Mutating a nanobody against a bacterial phasin domain-containing protein

The target, a bacterial phasin domain-containing protein: MNIEQHMAAATRIERSLQKCTVQDWEMKIEGAMLAGTHWLNATLHRMGVTQPAADVFHSYLLTVNEYRRLCVAADETVRALSEIEDLRPPFVRGNWQGAQAAADRALALLSAIRVKVTQAG

The starting nanobody, numbered sequentially along its chain: QVQLVESGGGSVQAGGSLRLSCAASGYIEKIGWIAWFRQAPGKGDERVAVIFISTGYTNYADSVKGRFTISQDNAKNTVYLQMNSLKPEDTALYYCASFVRRYGGDDEENWGQGTQVTVSS

All structures and binding effects here are model predictions, so experiments might show something different.

Problem: After G32E, Y103M and D107Y, is the nanobody predicted to bind more or less avidly?

Solution: Far less avidly than the starting design, our first reference, and with no reliable pose. The binder gives up Asp107's salt bridge to target Arg93 and Tyr103's ring against target Leu61. Its new Glu32 may also repel target Asp86, but these effects cannot be separated.

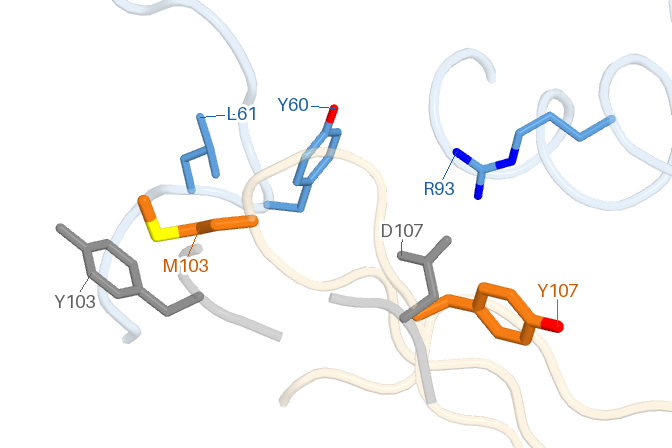
D107Y and Y103M overlaid on the reference pose near target Tyr60, Leu61 and Arg93, with old side chains gray, new ones orange and target residues blue. Each close-up shows one of several predicted models, with close polar atoms joined by dashes; only those that persist from model to model count as bonds in the text.

Problem: Is the E29P, T55N, G105Y variant a predicted gain, loss or neutral change for binding?

Solution: A large loss, with no dependable pose. Proline cannot keep Glu29's salt bridge to target Arg68, and asparagine may disturb Thr55's hydrogen bond to target Glu83. Replacing Gly105 could also restrict the binder's CDR3 loop.

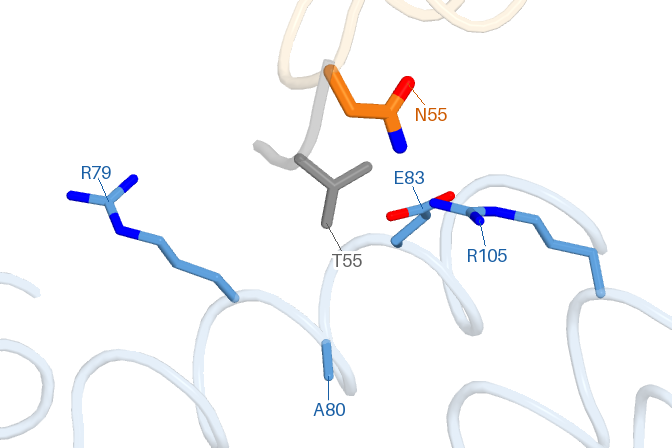
T55N beside target Arg79, Glu83 and Arg105.

Problem: Is combining G32S, F52Y and Y103F expected to be affinity-enhancing, affinity-reducing or affinity-neutral?

Solution: Strongly affinity-reducing in the model, which cannot place the variant confidently. Binder Phe52 lies against target Glu83, Asp86 and Leu87, where an added hydroxyl might not fit, though either companion mutation could be responsible.

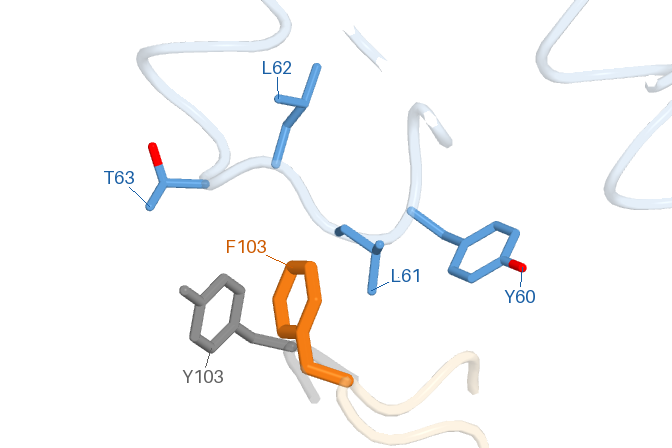
Y103F beside target Tyr60, Leu61, Leu62 and Thr63.

Problem: Would T55I, Y57I and F99I give me a better predicted binder?

Solution: No, a far worse one, with no settled pose. Isoleucine cannot reproduce Thr55's hydrogen bond to target Glu83. The binder also loses two rings: Tyr57 against target Glu83 and Arg105, and Phe99 against target Pro89.

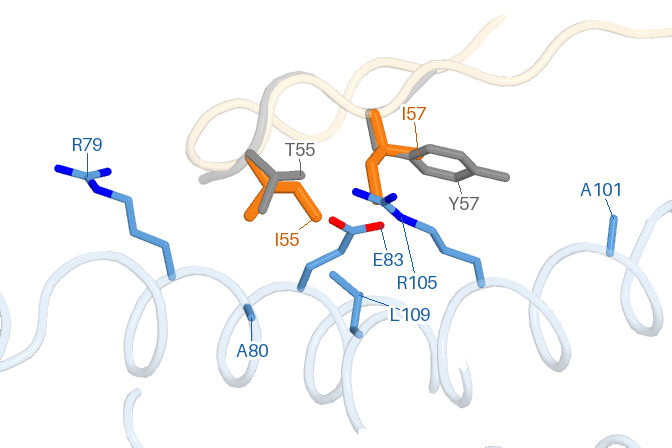
T55I and Y57I overlaid on the reference pose near target Arg79, Glu83 and Arg105.

Problem: What does Y57R alone do to predicted affinity?

Solution: It lowers it sharply, leaving the pose uncertain. In the binder's CDR2 loop, Tyr57 rests against target Glu83 and Arg105. Arginine might pair with the first, but it could repel the second, and it sacrifices the ring.

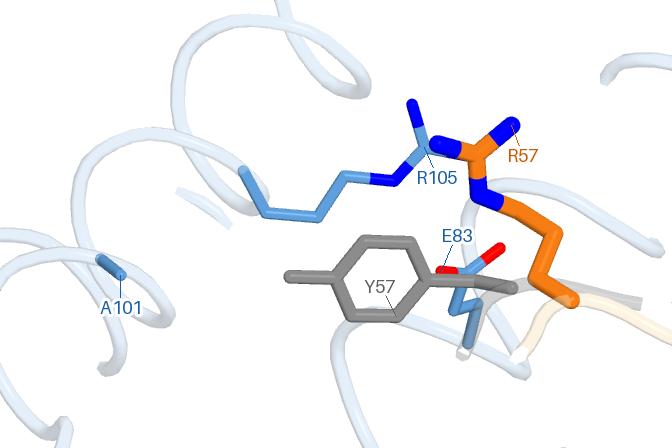
Y57R beside target Glu83, Ala101 and Arg105.

Problem: After F52I, does the modelled nanobody bind more or less avidly?

Solution: Far less avidly, it seems, and no convincing pose emerges. Isoleucine is still hydrophobic, which suggests that the surface formed by target Glu83, Asp86 and Leu87 needs the flat shape of binder Phe52.

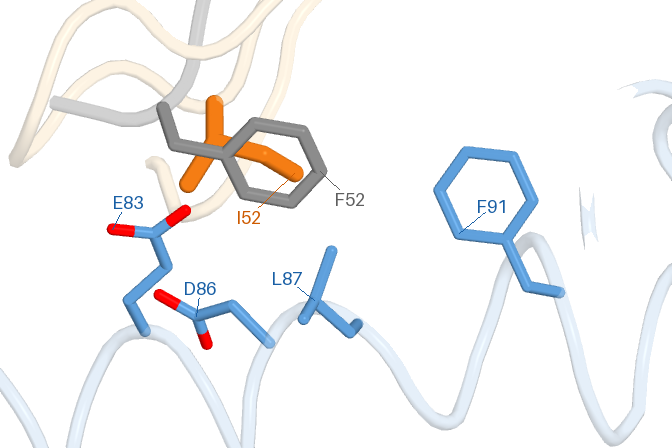
F52I among target Glu83, Asp86, Leu87 and Phe91.

Problem: Does Y57D count as a gain, a loss or neutral for computed binding?

Solution: A large loss, again without a trustworthy pose. Aspartate could in principle attract target Arg105. With both charges failing at binder position 57, the missing aromatic surface is the likelier explanation.

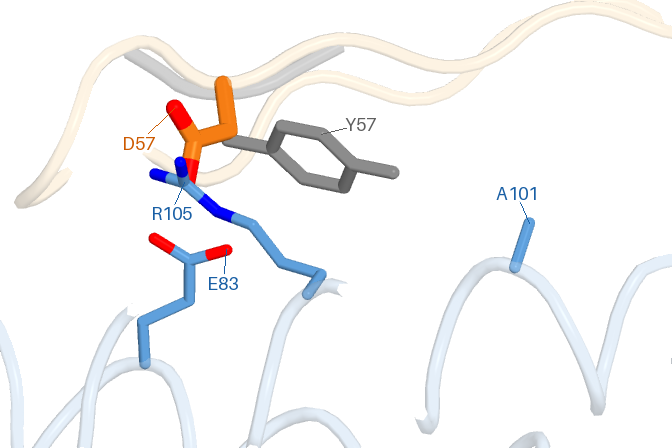
Y57D overlaid on the reference pose near target Glu83, Ala101 and Arg105.

Problem: Do R101F, G104S and G105P together enhance, reduce or preserve predicted affinity?

Solution: They greatly reduce it, and the binder's placement is unresolved. Phenylalanine cannot make Arg101's salt bridges to target Glu85 and Asp86. The two binder glycines only graze target Leu61, but their flexibility may help shape CDR3.

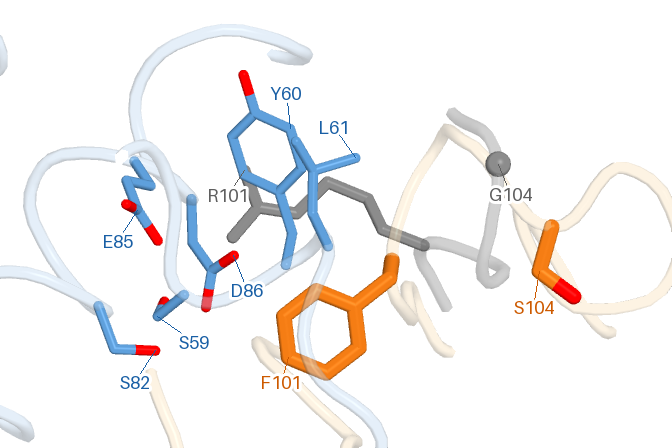
R101F and G104S near target Tyr60, Leu61, Glu85 and Asp86.

Problem: Should I expect a better binder from ordering F99Y?

Solution: Yes, it is predicted to be better, and it becomes the reference. This CDR3 ring sits on target Pro89 before and after, while binder Arg101 loses its packing against target Glu85. The contacts do not explain the improvement.

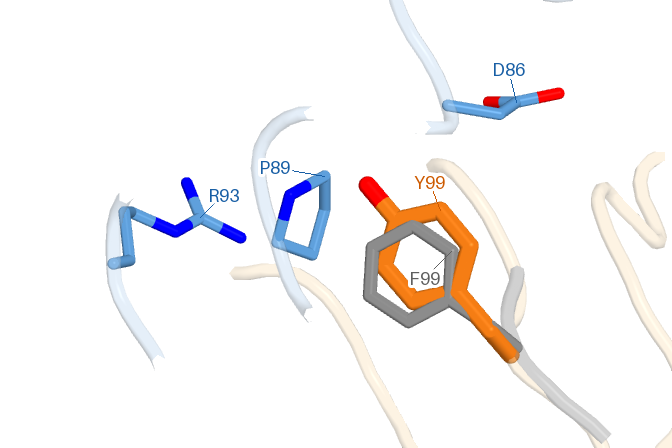
F99Y beside target Asp86, Pro89 and Arg93.

Problem: What do W33G, F52R and R101I do to computed affinity?

Solution: They lower it steeply, with no credible pose. The binder loses Trp33's packing on target Trp96, the Phe52 ring that already looks important, and Arg101's salt bridge to target Asp86. Any of these might be enough.

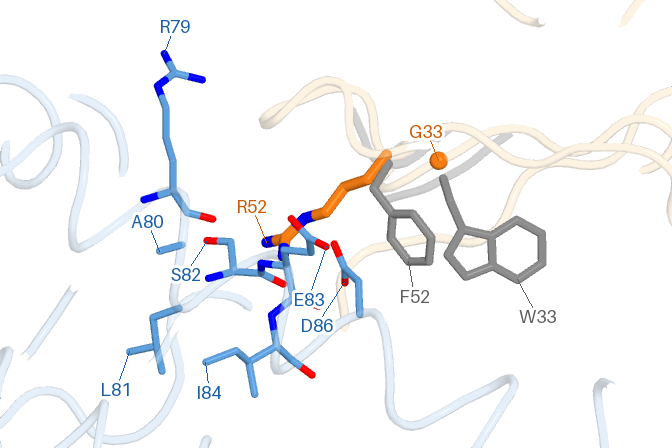
F52R and W33G overlaid on the reference pose near target Arg79, Glu83 and Asp86.

Problem: With W33F, Y57W and Y103F, is binding predicted to be more or less avid?

Solution: More avid, and all three join the reference. Binder Trp57 keeps target Arg105 and trades Glu83 for Leu87, Ala101 and Ala102, a nonpolar patch that plausibly suits its larger ring. Binder Phe33 touches target Pro90 as well as Trp96, and binder Phe103 adds target Leu61 to Leu62 and Thr63. All three broaden their packing, so none earns sole credit.

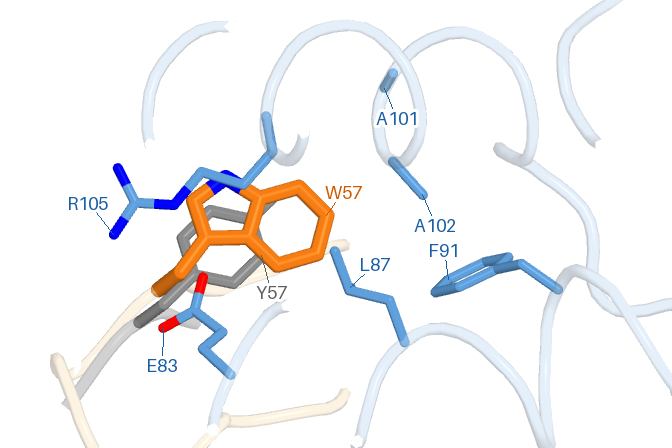
Y57W beside target Leu87, Ala101, Ala102 and Arg105.

Problem: Should T55W be labelled a predicted gain, loss or neutral change?

Solution: A loss. Binder Trp55 spreads over target Glu76, Arg79, Ala80 and Glu83, but forfeits threonine's hydrogen bonds to target Glu83 and Arg105. Here, the extra packing apparently fails to repay them.

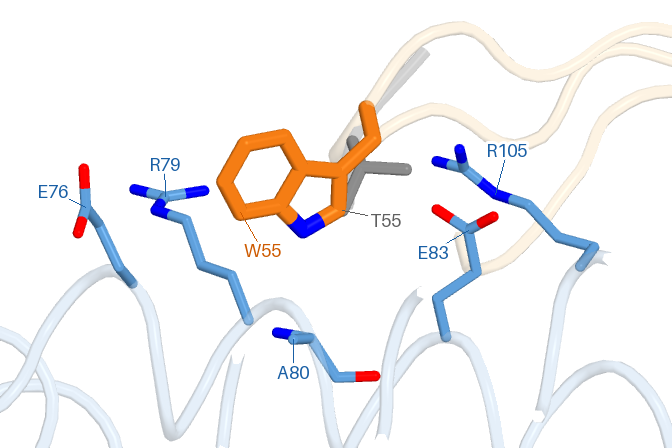
T55W beside target Glu76, Arg79, Glu83 and Arg105.

Problem: In the model, is R101L affinity-enhancing, affinity-reducing or affinity-neutral?

Solution: Strongly affinity-reducing, by prediction. Leucine lies against target Tyr60, Glu85 and Pro89, but loses arginine's salt bridge to target Asp86 and its hydrogen bond to the Glu85 backbone. Those bonds seem to outweigh any repulsion arginine feels from nearby target Arg88 and Arg93.

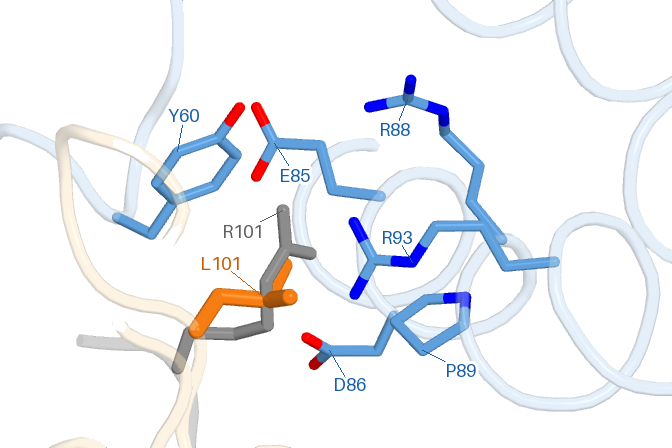
R101L among target Tyr60, Glu85, Asp86 and Pro89.

Problem: Would Y27D, E29D and S54G give me better predicted binding than I have now?

Solution: No, worse. Binder Asp29 preserves the salt bridge to target Arg68, but Tyr27's contact with target Val64 disappears, and Gly54 only brushes target Arg79. Binder Arg47 also loses its hydrogen bond to the backbone of target Gln97. Several small losses may be adding up.

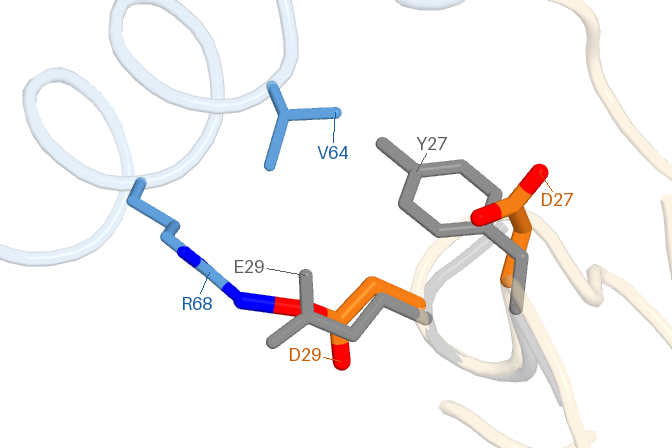
E29D and Y27D beside target Val64 and Arg68.

Problem: What do T55S, V100T and D106G do to expected affinity?

Solution: They raise it, and this variant becomes the reference. Binder Ser55 keeps the hydrogen bonds to target Glu83 and Arg105. Binder positions 100 and 106 make no lasting target contact before or after, yet binder Gly104 gains a backbone hydrogen bond with target Tyr60, and binder Ala35 meets target Trp96. CDR3 may be settling differently, though no mutation is isolated.

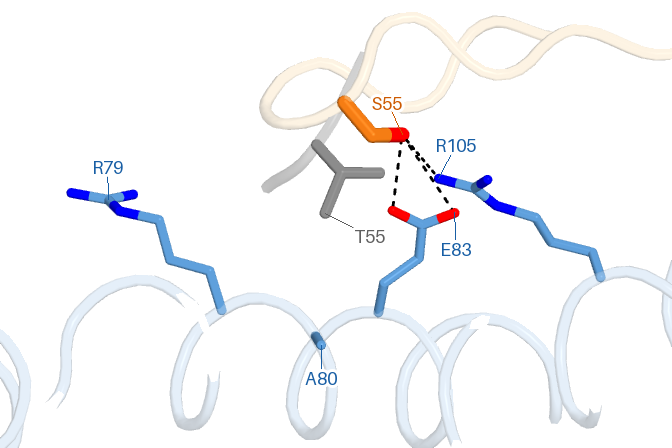
T55S beside target Arg79, Glu83 and Arg105.

Problem: After F33V, N59Y and R102K, should we expect more or less avid binding?

Solution: Far less avid, the model suggests. Binder Val33 loses the ring's contacts with target Pro90 and Trp96. Binder position 59 shifts from target Phe91 to Trp96, Gln97, Gly98 and Ala101, perhaps crowding binder Trp57, which leaves target Leu87 and Ala102. Binder position 102 stays peripheral.

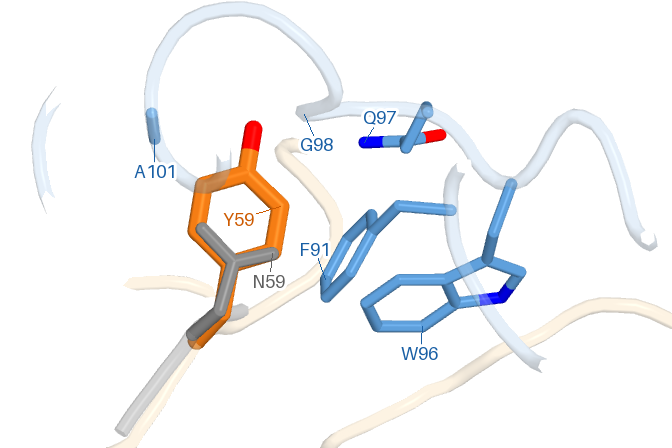
N59Y among target Phe91, Trp96, Gln97 and Ala101.

Problem: Is the A35S, S55Y, F103V variant a gain, a loss or neutral for modelled binding?

Solution: Roughly neutral, so the reference stays. Binder Tyr55 exchanges serine's hydrogen bonds for one to the backbone of target Glu76, and rests on target Arg79, Ala80 and Leu109. Binder Val103 retains only target Thr63, and binder positions 33, 35 and 37 release target Trp96. New contacts, including binder Phe33 on target Asp86 and Pro89, may offset the losses.

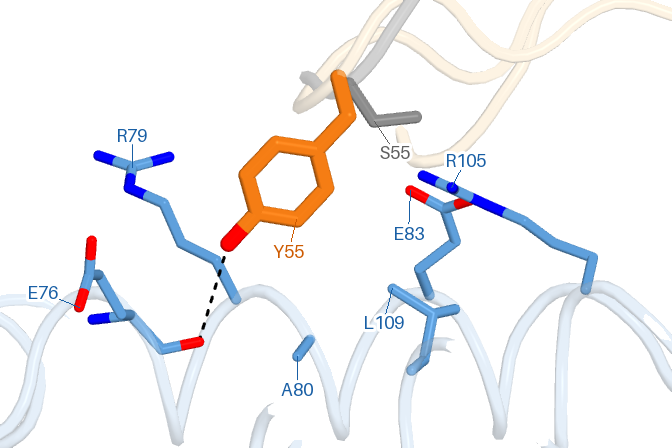
S55Y beside target Glu76, Arg79, Ala80 and Leu109.

Problem: Are F33I, V50I and R102G together predicted to enhance, reduce or preserve affinity?

Solution: They are predicted to reduce it greatly. Binder Ile33 keeps target Pro90 but swaps Trp96 for Asp86, while binder Ile50 holds target Trp96 and adds Pro90. Binder position 102 still only skims target Tyr60. These modest shifts hardly explain the drop, though the lost ring or a looser CDR3 may contribute.

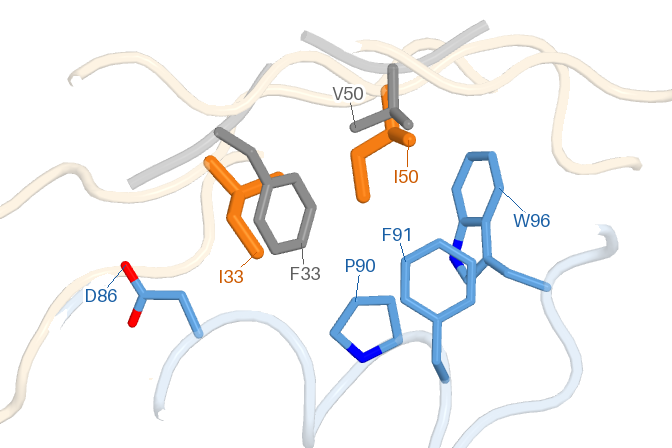
F33I and V50I near target Asp86, Pro90 and Trp96.

The best design carries W33F, T55S, Y57W, F99Y, V100T, Y103F and D106G. It is predicted to bind far better than the starting nanobody, with a confidently modelled interface.

Its sequence: QVQLVESGGGSVQAGGSLRLSCAASGYIEKIGFIAWFRQAPGKGDERVAVIFISSGWTNYADSVKGRFTISQDNAKNTVYLQMNSLKPEDTALYYCASYTRRFGGGDEENWGQGTQVTVSS

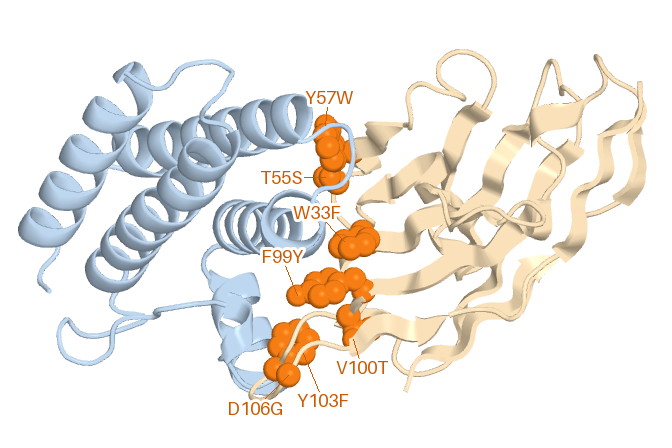
The final complex, with the target pale blue, the binder pale orange and the mutated side chains as orange spheres.

The predictions favor aromatic rings at the main packing sites. Binder position 52 prefers phenylalanine against target Glu83, Asp86, Leu87 and Phe91. Position 57 suits tryptophan over target Leu87, Phe91, Ala101, Ala102 and Arg105, and position 99 prefers tyrosine on target Pro89. Binder Phe33 joins Ala35, Phe37, Arg47 and Val50 around target Trp96. Binder Phe103 covers target Leu62 to Val64 and Tyr67, although valine is tolerated there in one combination.

Among polar contacts, the predictions favor binder Arg101 paired with target Asp86, and a small hydroxyl side chain at position 55 bonding to target Glu83 and Arg105. The best design also keeps salt bridges from binder Glu29 and Asp107 to target Arg68 and Arg93 respectively, though neither is tested alone.

The clearest things to avoid, on these predictions, are isoleucine at binder position 52, tryptophan at 55, a charge at 57 and a hydrophobic replacement at 101. Every variant lacking a ring at position 33 also fares far worse, though always alongside other mutations.